# A minibinder against the strand and helix face of a UspA family protein

A lone tyrosine marked the site, sitting on a helix near a strand rich in hydrophobic side chains. The target was a nucleotide-binding universal stress protein of the UspA family, from Microbacteriaceae, and the binder was a 90-residue miniprotein. All structures and binding changes described here came from a model's predictions for each variant, and none was measured.

Target sequence: MNPDPDPTRVLVGVDGSASSVEALRYADGVSKALGRPLEVITTWVSPMSGGYYSRGEWPPEDDAQAAQRDAIATVFGDTPPPRLSARVVPGPAASTLIEESKTAGMLVLGSRGHGGFAGMMLGSVSSACAHHAHCPVLIVRGPAPDGAAASISAQQDAG

Starting binder: SLEEKQEKFLKKLHKALKKRLKDYPELERKFPNPKIEREDDKVFSVLLELKGGGVVKLFPPFRVAEKSMDEAVEDILAALKAMLEVARKR

Modelled complex:
């Protein structure tokens, strides 16, 4: 039996991207500052859901679990805090996170998955959560790598 | 119209938030130019540029006109205060 989730928990969606690792860093800080549990959620889709993956070698659940472990190790090394829990959940990412948000105090997401894009661009998951989540959503992007901010050149649009 | 009411609400919210930030100098220094962006008819965000070059969009869990102006400002400030504590603890 799953325990009832703590409704004050800080949720963070992690898919293994650099953006989601930065989201995890921010979520950890919020969780620590507020004294609330931190929960990492990573989703996976079954083969019958039409997702793309390498069948037979790396089932979607194992890939999701590895990505989650790698992200947690990147942020915390060998010693994640005791207030951290992590789940790998079957289902589409957006609908899963929106449902989880009903019993959460905050949902933290990266702005996009893999492949940095200049500026703050919301991916489909973060956009759906921003529109439909039942708790505050924090969409974060760390400093742009390799001059993505420079390629935006937002300063040439300054009036 | 509904769009005009939403724009009025967001304009007032932006003004109220900037006024309240003056009461919190550390928040104002960390988040010097918060912008309120309308995402669609009901959803808005607070766009924050961090001093370290990061960017954050805060999406409150309420829609335009769901809360009073004071409640909306308090919720946004609470989130900003939590984010400031992250920056202070290393």
């Amino acid at each position: 039996m799953n325990p009832d989730p703590d409704p004050t928990r800080v949720l963070v969606g992690v898919d293994g991207s650099a953006s989601s690792v930065e989201a995890l860093r921010y979520a950890d800080g919020v969780s620590k500052a507020l004294g609330r549990p931190l929960e990492v959620i990573t989703t996976w889709v079954s083969p019958m859901s039409g997702g793309y993956y390498s069948r037979g070698e790396w089932p979607p659940e194992d890939d999701a679990q590895a990505a989650q472990r790698d992200a947690i190790a990147t942020v915390f090394g060998d010693t994640p805090p005791p207030r951290l829990s992590a789940r790998v959940v079957p289902g589409p990412a957006a609908s899963t996170l929106i449902e989880e948000s009903k019993t959460a105090g905050m949902l933290v997401l990266g702005s996009r998955g893999h492949g940095g894009f200049a500026g703050m661009m919301l991916g489909s998951v973060s956009s759906a959560c921003a529109h439909h989540a039942h708790c505050p959503v924090l969409i974060v992007r760390g400093p742009a790598p390799d001059g993505a901010a420079a390629s935006i050149s937002a300063q040439q649009d300054a009036g | 119209s509904l769009e005009e009411k939403q724009e009025k609400f967001l304009k007032k919210l932006h003004k109220a938030l900037k006024k309240r930030l003056k009461d919190y100098p550390e928040l104002e220094r960390k988040f010097p130019n918060p912008k309120i962006e309308r995402e669609d008819d009901k959803v808005f965000s607070v766009l924050l540029e961090l001093k370290g070059g990061g960017v954050v969009k805060l999406f409150p869990p309420f829609r335009v006109a769901e809360k009073s102006m004071d409640e909306a400002v308090e919720d946004i400030l609470a989130a900003l205060k939590a984010m400031l504590e992250v920056a202070r603890k290393r």

The tyrosine was Y26. In the starting model, the binder's strand 3 paired with the target's strand through backbone hydrogen bonds: V55 with R141, K57 with I139, and F59 with V137. The binder's helix 4 lay against target residues G29, V30, A33 and L34, while its L50 met Y26.

Each design was made from the incumbent, the best design up to that point, and compared with it. Replacements always refer to the binder.

## The binder's sheet and helix 4

The opening design combined D40T and V56A. Binder D40, on strand 1, had hydrogen-bonded to target H131, and V56, on strand 3, had rested against L138 and V140. Computed binding went up, and this design became the incumbent. T40 only grazed H131 and A56 kept V140, while binder E49 and V55 reached target F117 and G116. A smaller side chain at 56 may have let the strands settle together, although neither replacement was tested alone.

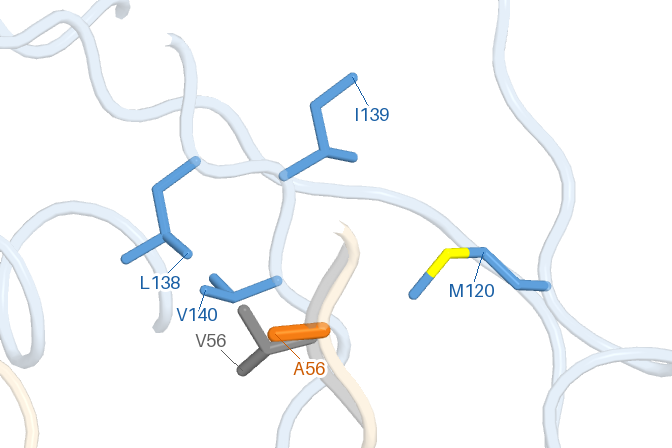
V56A near target M120, L138, I139 and V140, with the old side chain in gray, the new one in orange and target residues in blue. Only one of the repeated predictions is pictured each time, with dashes for its possible hydrogen bonds; only those that persist from model to model count as bonds in the text.

Helix 4 then received A79V, M83E and K89R. A79 had brushed target M106, M83 had lain against L138, and K89 had scarcely reached K32. Computed binding held level, so the incumbent stayed. V79 pressed on M106, E83 hydrogen-bonded to Y26, and R89 lay along K32. Binder A56 regained L138, but V86 lost Y26, and the gains and losses may have cancelled.

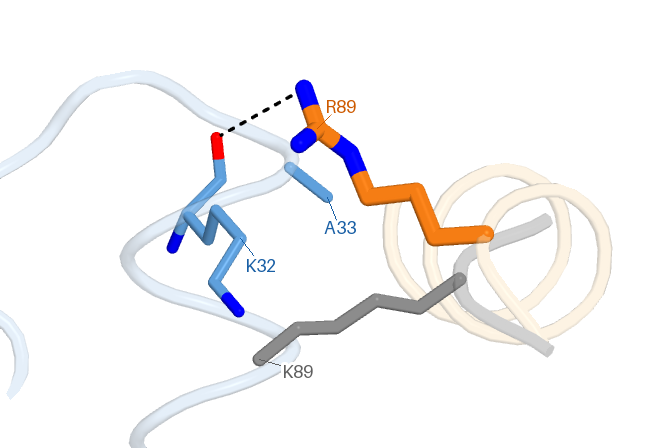
K89R beside target K32 and A33, with the old binder laid onto the new pose.

F44A removed an aromatic ring from strand 2, where it had made no lasting contact with the target. The calculation favored the replacement, and it was carried forward. A44 did not engage the target either, but the binder shifted. Its K67, D75 and A78 met target P136, M106 and L34, respectively, while L50 left Y26, A82 left L34 and M83 left L138. The effect was presumably indirect, with the lost bulk changing how the binder presented its helices.

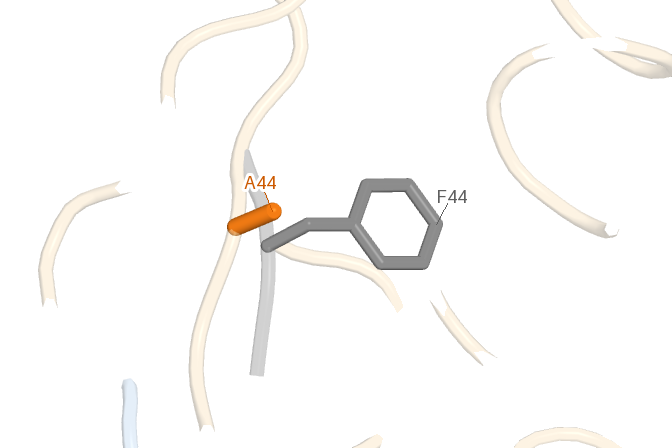
F44A, with no target residue close enough to be drawn.

V55R placed a long, charged side chain on strand 3, where valine had touched target F117 and M120 and shared a backbone hydrogen bond with R141. Computed binding went down, and the design was set aside. R55 kept the backbone bond and F117 but lost M120. Giving up that hydrophobic contact and bringing a positive charge near R141 were plausible costs in this background.

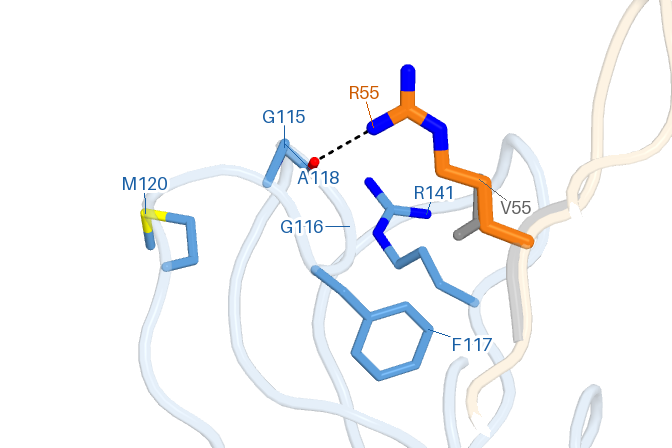
V55R among target G116, F117, M120 and R141.

Another design joined R63Q, on helix 3, with A79T and K89F. R63 had just reached target H134, A79 had by now settled against L138, and K89 had sat near the like charge of K32. The calculation strongly disfavored the combination, and the incumbent remained. Q63 and F89 found no stable partners, and T79 moved to M106. The binder shifted, restoring some earlier contacts but losing those that K67, D75 and A78 had gained with F44A. This reversal might explain the drop, though no single replacement could be blamed.

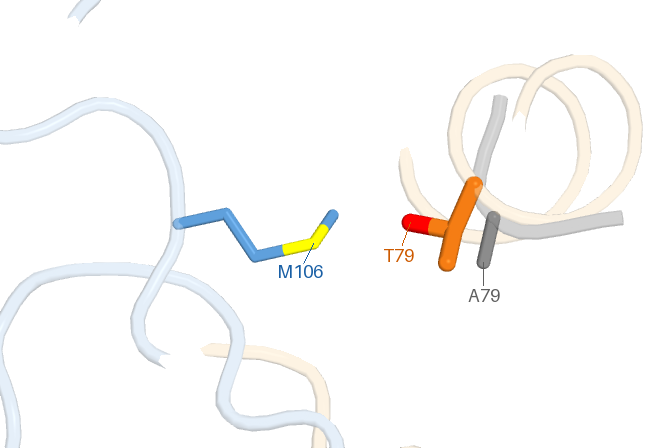
A79T next to target M106, with the old binder laid onto the new pose.

## The paired strand and its surroundings

K57T shortened a strand 3 residue that had leaned on target M120 and bonded through its backbone to I139. Computed binding was essentially unchanged, and the replacement was not kept. T57 preserved the backbone bond, as suited a residue common in sheets, but did not reach M120. Binder L47 and V55 also lost hydrophobic contacts around F117 and M120, perhaps offset by a new hydrogen bond from R63 to the backbone of target A133.

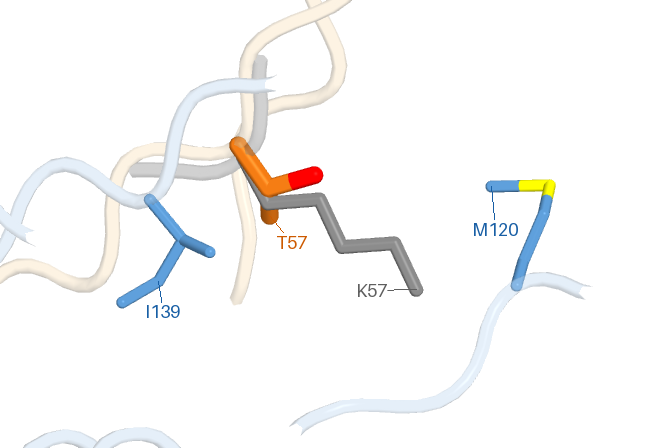
K57T alongside target M120 and I139.

L47W, K67R and M83Q came together. L47, on strand 2, had touched target F117; K67, on helix 3, had touched P136; and M83 had rested on Y26. Computed binding went down sharply, leaving the incumbent in place. W47 met M120, R67 had no steady partner, and Q83 hydrogen-bonded to Y26. In the shifted pose, helix 4 lost its contacts from D75 to M106, A78 to L34 and A79 to L138. The first two had also vanished in the previous steep drop, suggesting that the seating of this helix mattered.

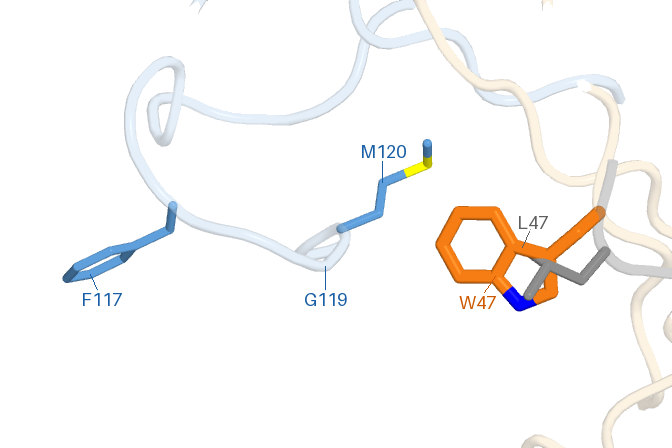
L47W near target F117, G119 and M120.

K57M and L58P altered the middle of strand 3. K57 had contacted target M120 and the backbone of I139, and L58 had lain against L138. This pair was heavily disfavored by the calculation and was discarded. The model could not place the binder reliably, so no new contacts could be read. Proline lacks a backbone amide hydrogen and tends to disrupt sheets, making it the likelier cause, although it was not tested separately.

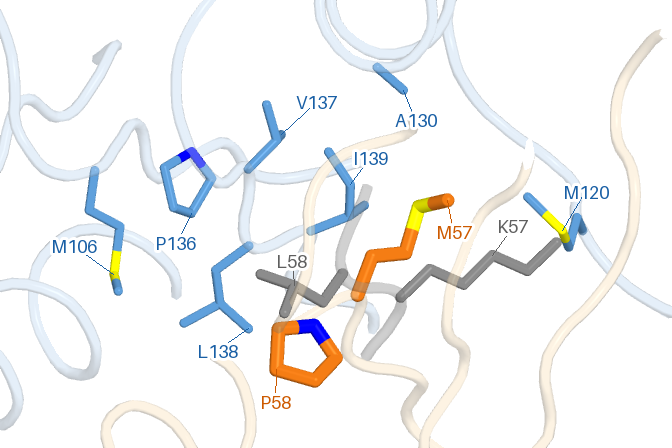
K57M and L58P, with target M106, M120, V137, L138 and I139 among the residues drawn.

## Helix 3 and the strand pairing

V64Q introduced a polar residue on helix 3, where valine had had no consistent target partner. Computed binding went up, giving a new incumbent. Q64 also lacked a steady contact in this model. Binder P61 gained target H134, while L47 lost F117 and K81 lost A33. Glutamine generally suits a helix better than valine does, but the contacts offered no clear explanation.

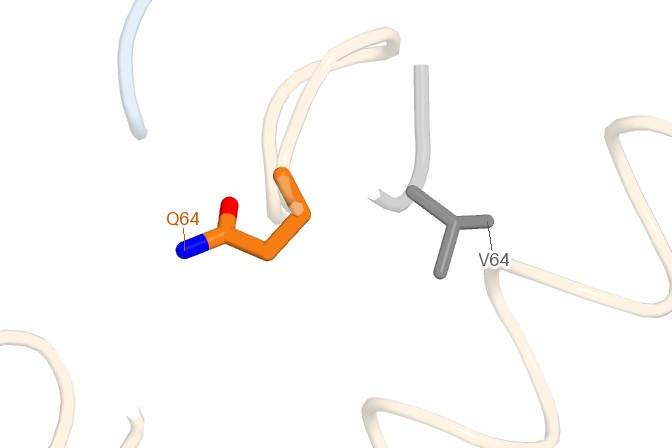
V64Q, with no target residue near enough to appear.

K57T was tried again on this incumbent, where the lysine still touched target M120 and paired with I139. This time the calculation disfavored it, and K57 stayed. T57 kept the pairing and added a hydrogen bond to R141, but the pose moved and neither T57 nor V55 held M120. Those M120 contacts had also gone in the earlier, neutral test, so their cost apparently depended on the rest of the binder.

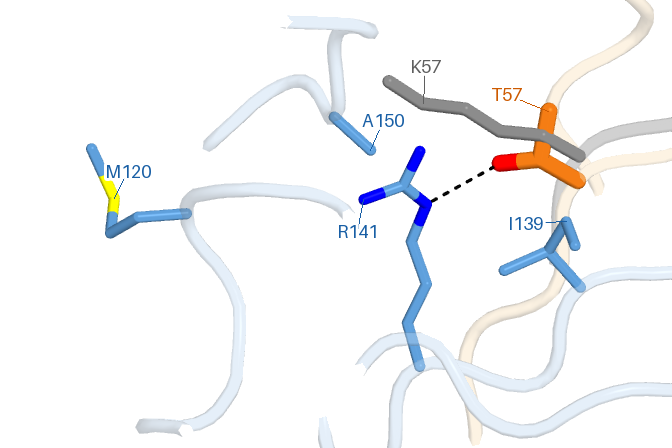
K57T with target M120, I139, R141 and A150.

F59L exchanged one hydrophobic side chain for another on strand 3. The phenylalanine had sat against target A130 and I139, with its backbone bonded to V137. Computed binding went down steeply, and the replacement was rejected. L59 kept these contacts and also touched the V137 side chain. However, the binder moved, gaining L50 on Y26 while V43 left H131, A56 left V140 and P61 left H134. The damage seemed to come from this repositioning, since the local contacts survived.

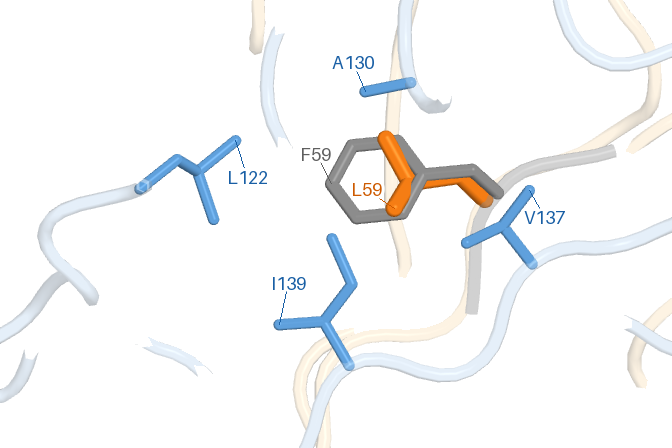
F59L amid target L122, A130, V137 and I139.

The next design combined V55R, K57T and P60L along strand 3. V55 and K57 had both touched target M120 and paired with R141 and I139, respectively, whereas P60 had made no persistent contact. The calculation favored the set, and it became the incumbent. R55 and T57 kept their backbone bonds but lost M120, and R55 sat near the like charge of R141. L60 settled on P136, L58 gained M106 and K81 regained A33, while A56 lost V140 and P61 lost H134.

Neither V55R nor K57T had helped alone, so P60L was a tempting explanation: leucine supplied a hydrophobic contact and freed the backbone from proline's constraint. It was never isolated, however, and the three replacements may have depended on one another.

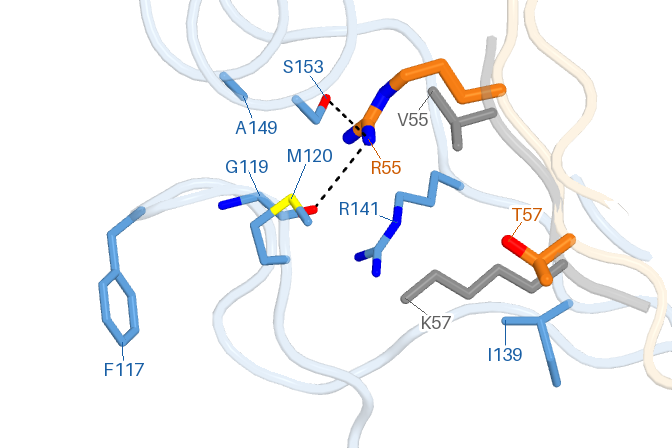
V55R and K57T near target F117, M120, I139 and R141.

## Side chains on helix 4 and strand 3

V86G stripped the side chain from a helix 4 position that had touched target R25 and Y26. Computed binding stayed about the same, and valine was retained. G86 made no steady contact, which suggested that this outer part of the helix contributed little.

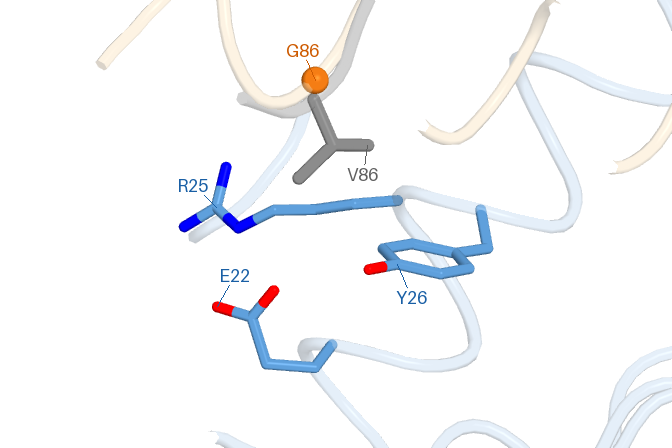
V86G opposite target E22, R25 and Y26.

F59G removed the ring that lay against target A130 and I139, at the position whose backbone paired with V137. The calculation was indifferent, and the incumbent stood. G59 kept only the backbone bond. This contrasted with F59L, but the background had changed, and the remodelled strand may have held the pose without help from the side chain at 59.

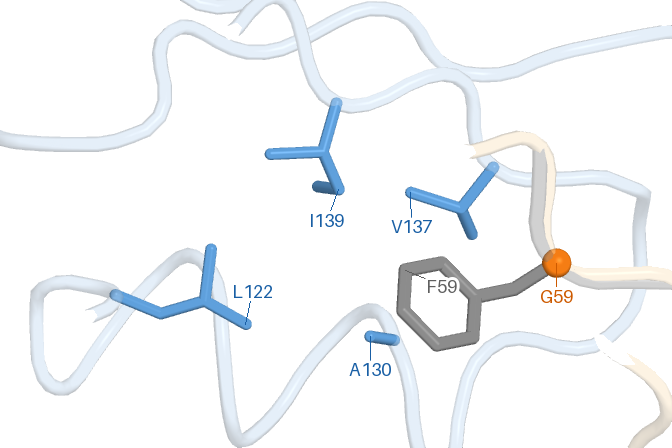
F59G facing target L122, A130, V137 and I139.

A56G was combined with E74D and D75E on helix 4. A56 had lightly touched target Y26, L138, I139 and V140, E74 had grazed L34, and D75 had contacted M106 and formed a salt bridge with R36. Computed binding showed no clear movement, so none was adopted. G56 still brushed I139 and V140, D74 still grazed L34, and E75 kept M106 without the salt bridge. That charge pair therefore appeared dispensable, at least in this combination.

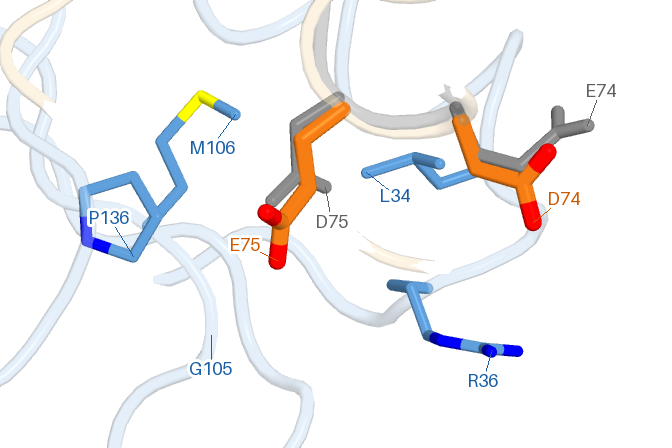
D75E and E74D near target L34, R36, M106 and P136.

F59N put a small amide in place of the ring that touched target A130 and I139, again at the position paired with V137. The design was neither favored nor disfavored, and F59 remained. N59 kept A130 and the pairing, lost I139, and added a hydrogen bond to the V137 backbone. As with glycine, the backbone seemed to matter more than the ring in this background.

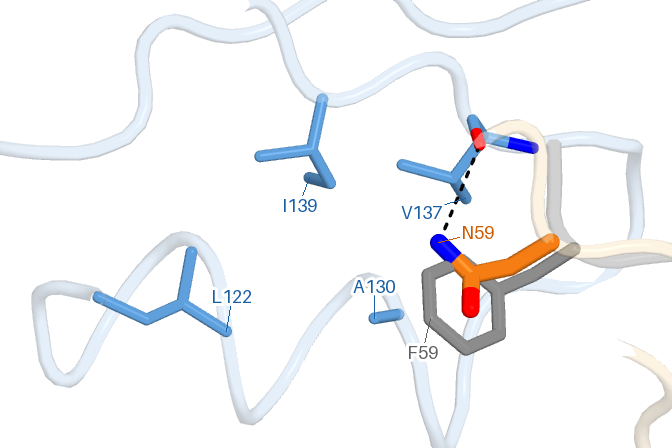
F59N beside target L122, A130, V137 and I139.

A82V enlarged a helix 4 residue nestled against target Y26, G29 and V30. Computed binding was about even, and the incumbent was kept. V82 touched the same residues, while binder K81 lost A33 and V86 lost R25. The extra bulk seemed to fit, but may have nudged its neighbours away.

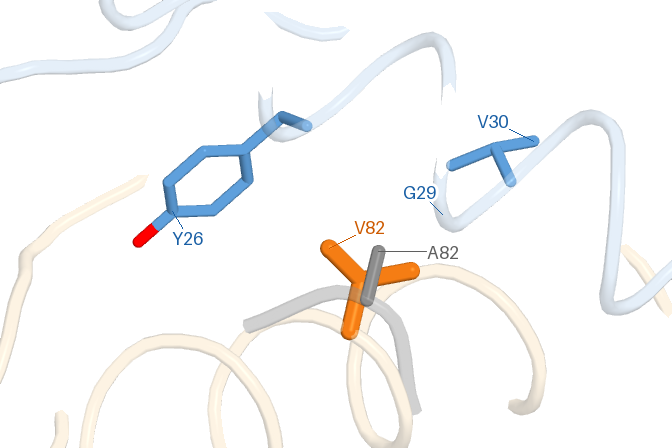
A82V against target Y26, G29 and V30.

## The assembled interface

The best design carried D40T, F44A, V55R, V56A, K57T, P60L and V64Q. Its computed binding was far above that of the start, and its interface was predicted with confidence. In this model, Q64 did form a hydrogen bond, to the backbone of target H134.

Final binder: SLEEKQEKFLKKLHKALKKRLKDYPELERKFPNPKIERETDKVASVLLELKGGGRATLFLPFRQAEKSMDEAVEDILAALKAMLEVARKR

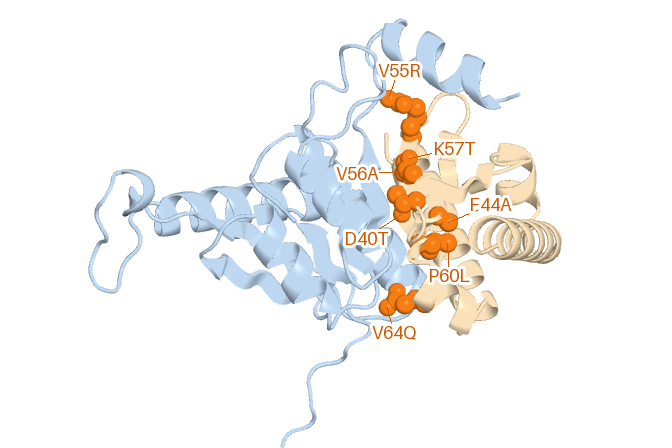
The whole final complex, with the target in pale blue, the binder in pale orange and the side chains that differ from the start as orange spheres.

## What this target wants from a binder

The predictions favored an intact strand, with binder positions 55, 57 and 59 pairing through their backbones with target R141, I139 and V137. Hydrophobic residues accompanied that pairing: L58 on M106 and L138, L60 on P136, and P61 on C135 and P136. Small side chains suited position 56 and, away from the target, 44, while glutamine suited 64.

The favored pose also seated helix 4 with D75 on target M106, alanines at 78, 79 and 82 on L34, L138 and the Y26 patch, and M83 on Y26. Valine was tolerated at 82, and the side chains at 86 and 59 proved dispensable in the best design.

The calculation argued against proline in the middle of the paired strand and against combinations that unseated helix 4. It also disfavored F59L before the strand was remodelled, and gave no reward for V55R or K57T alone, favoring them only together with P60L.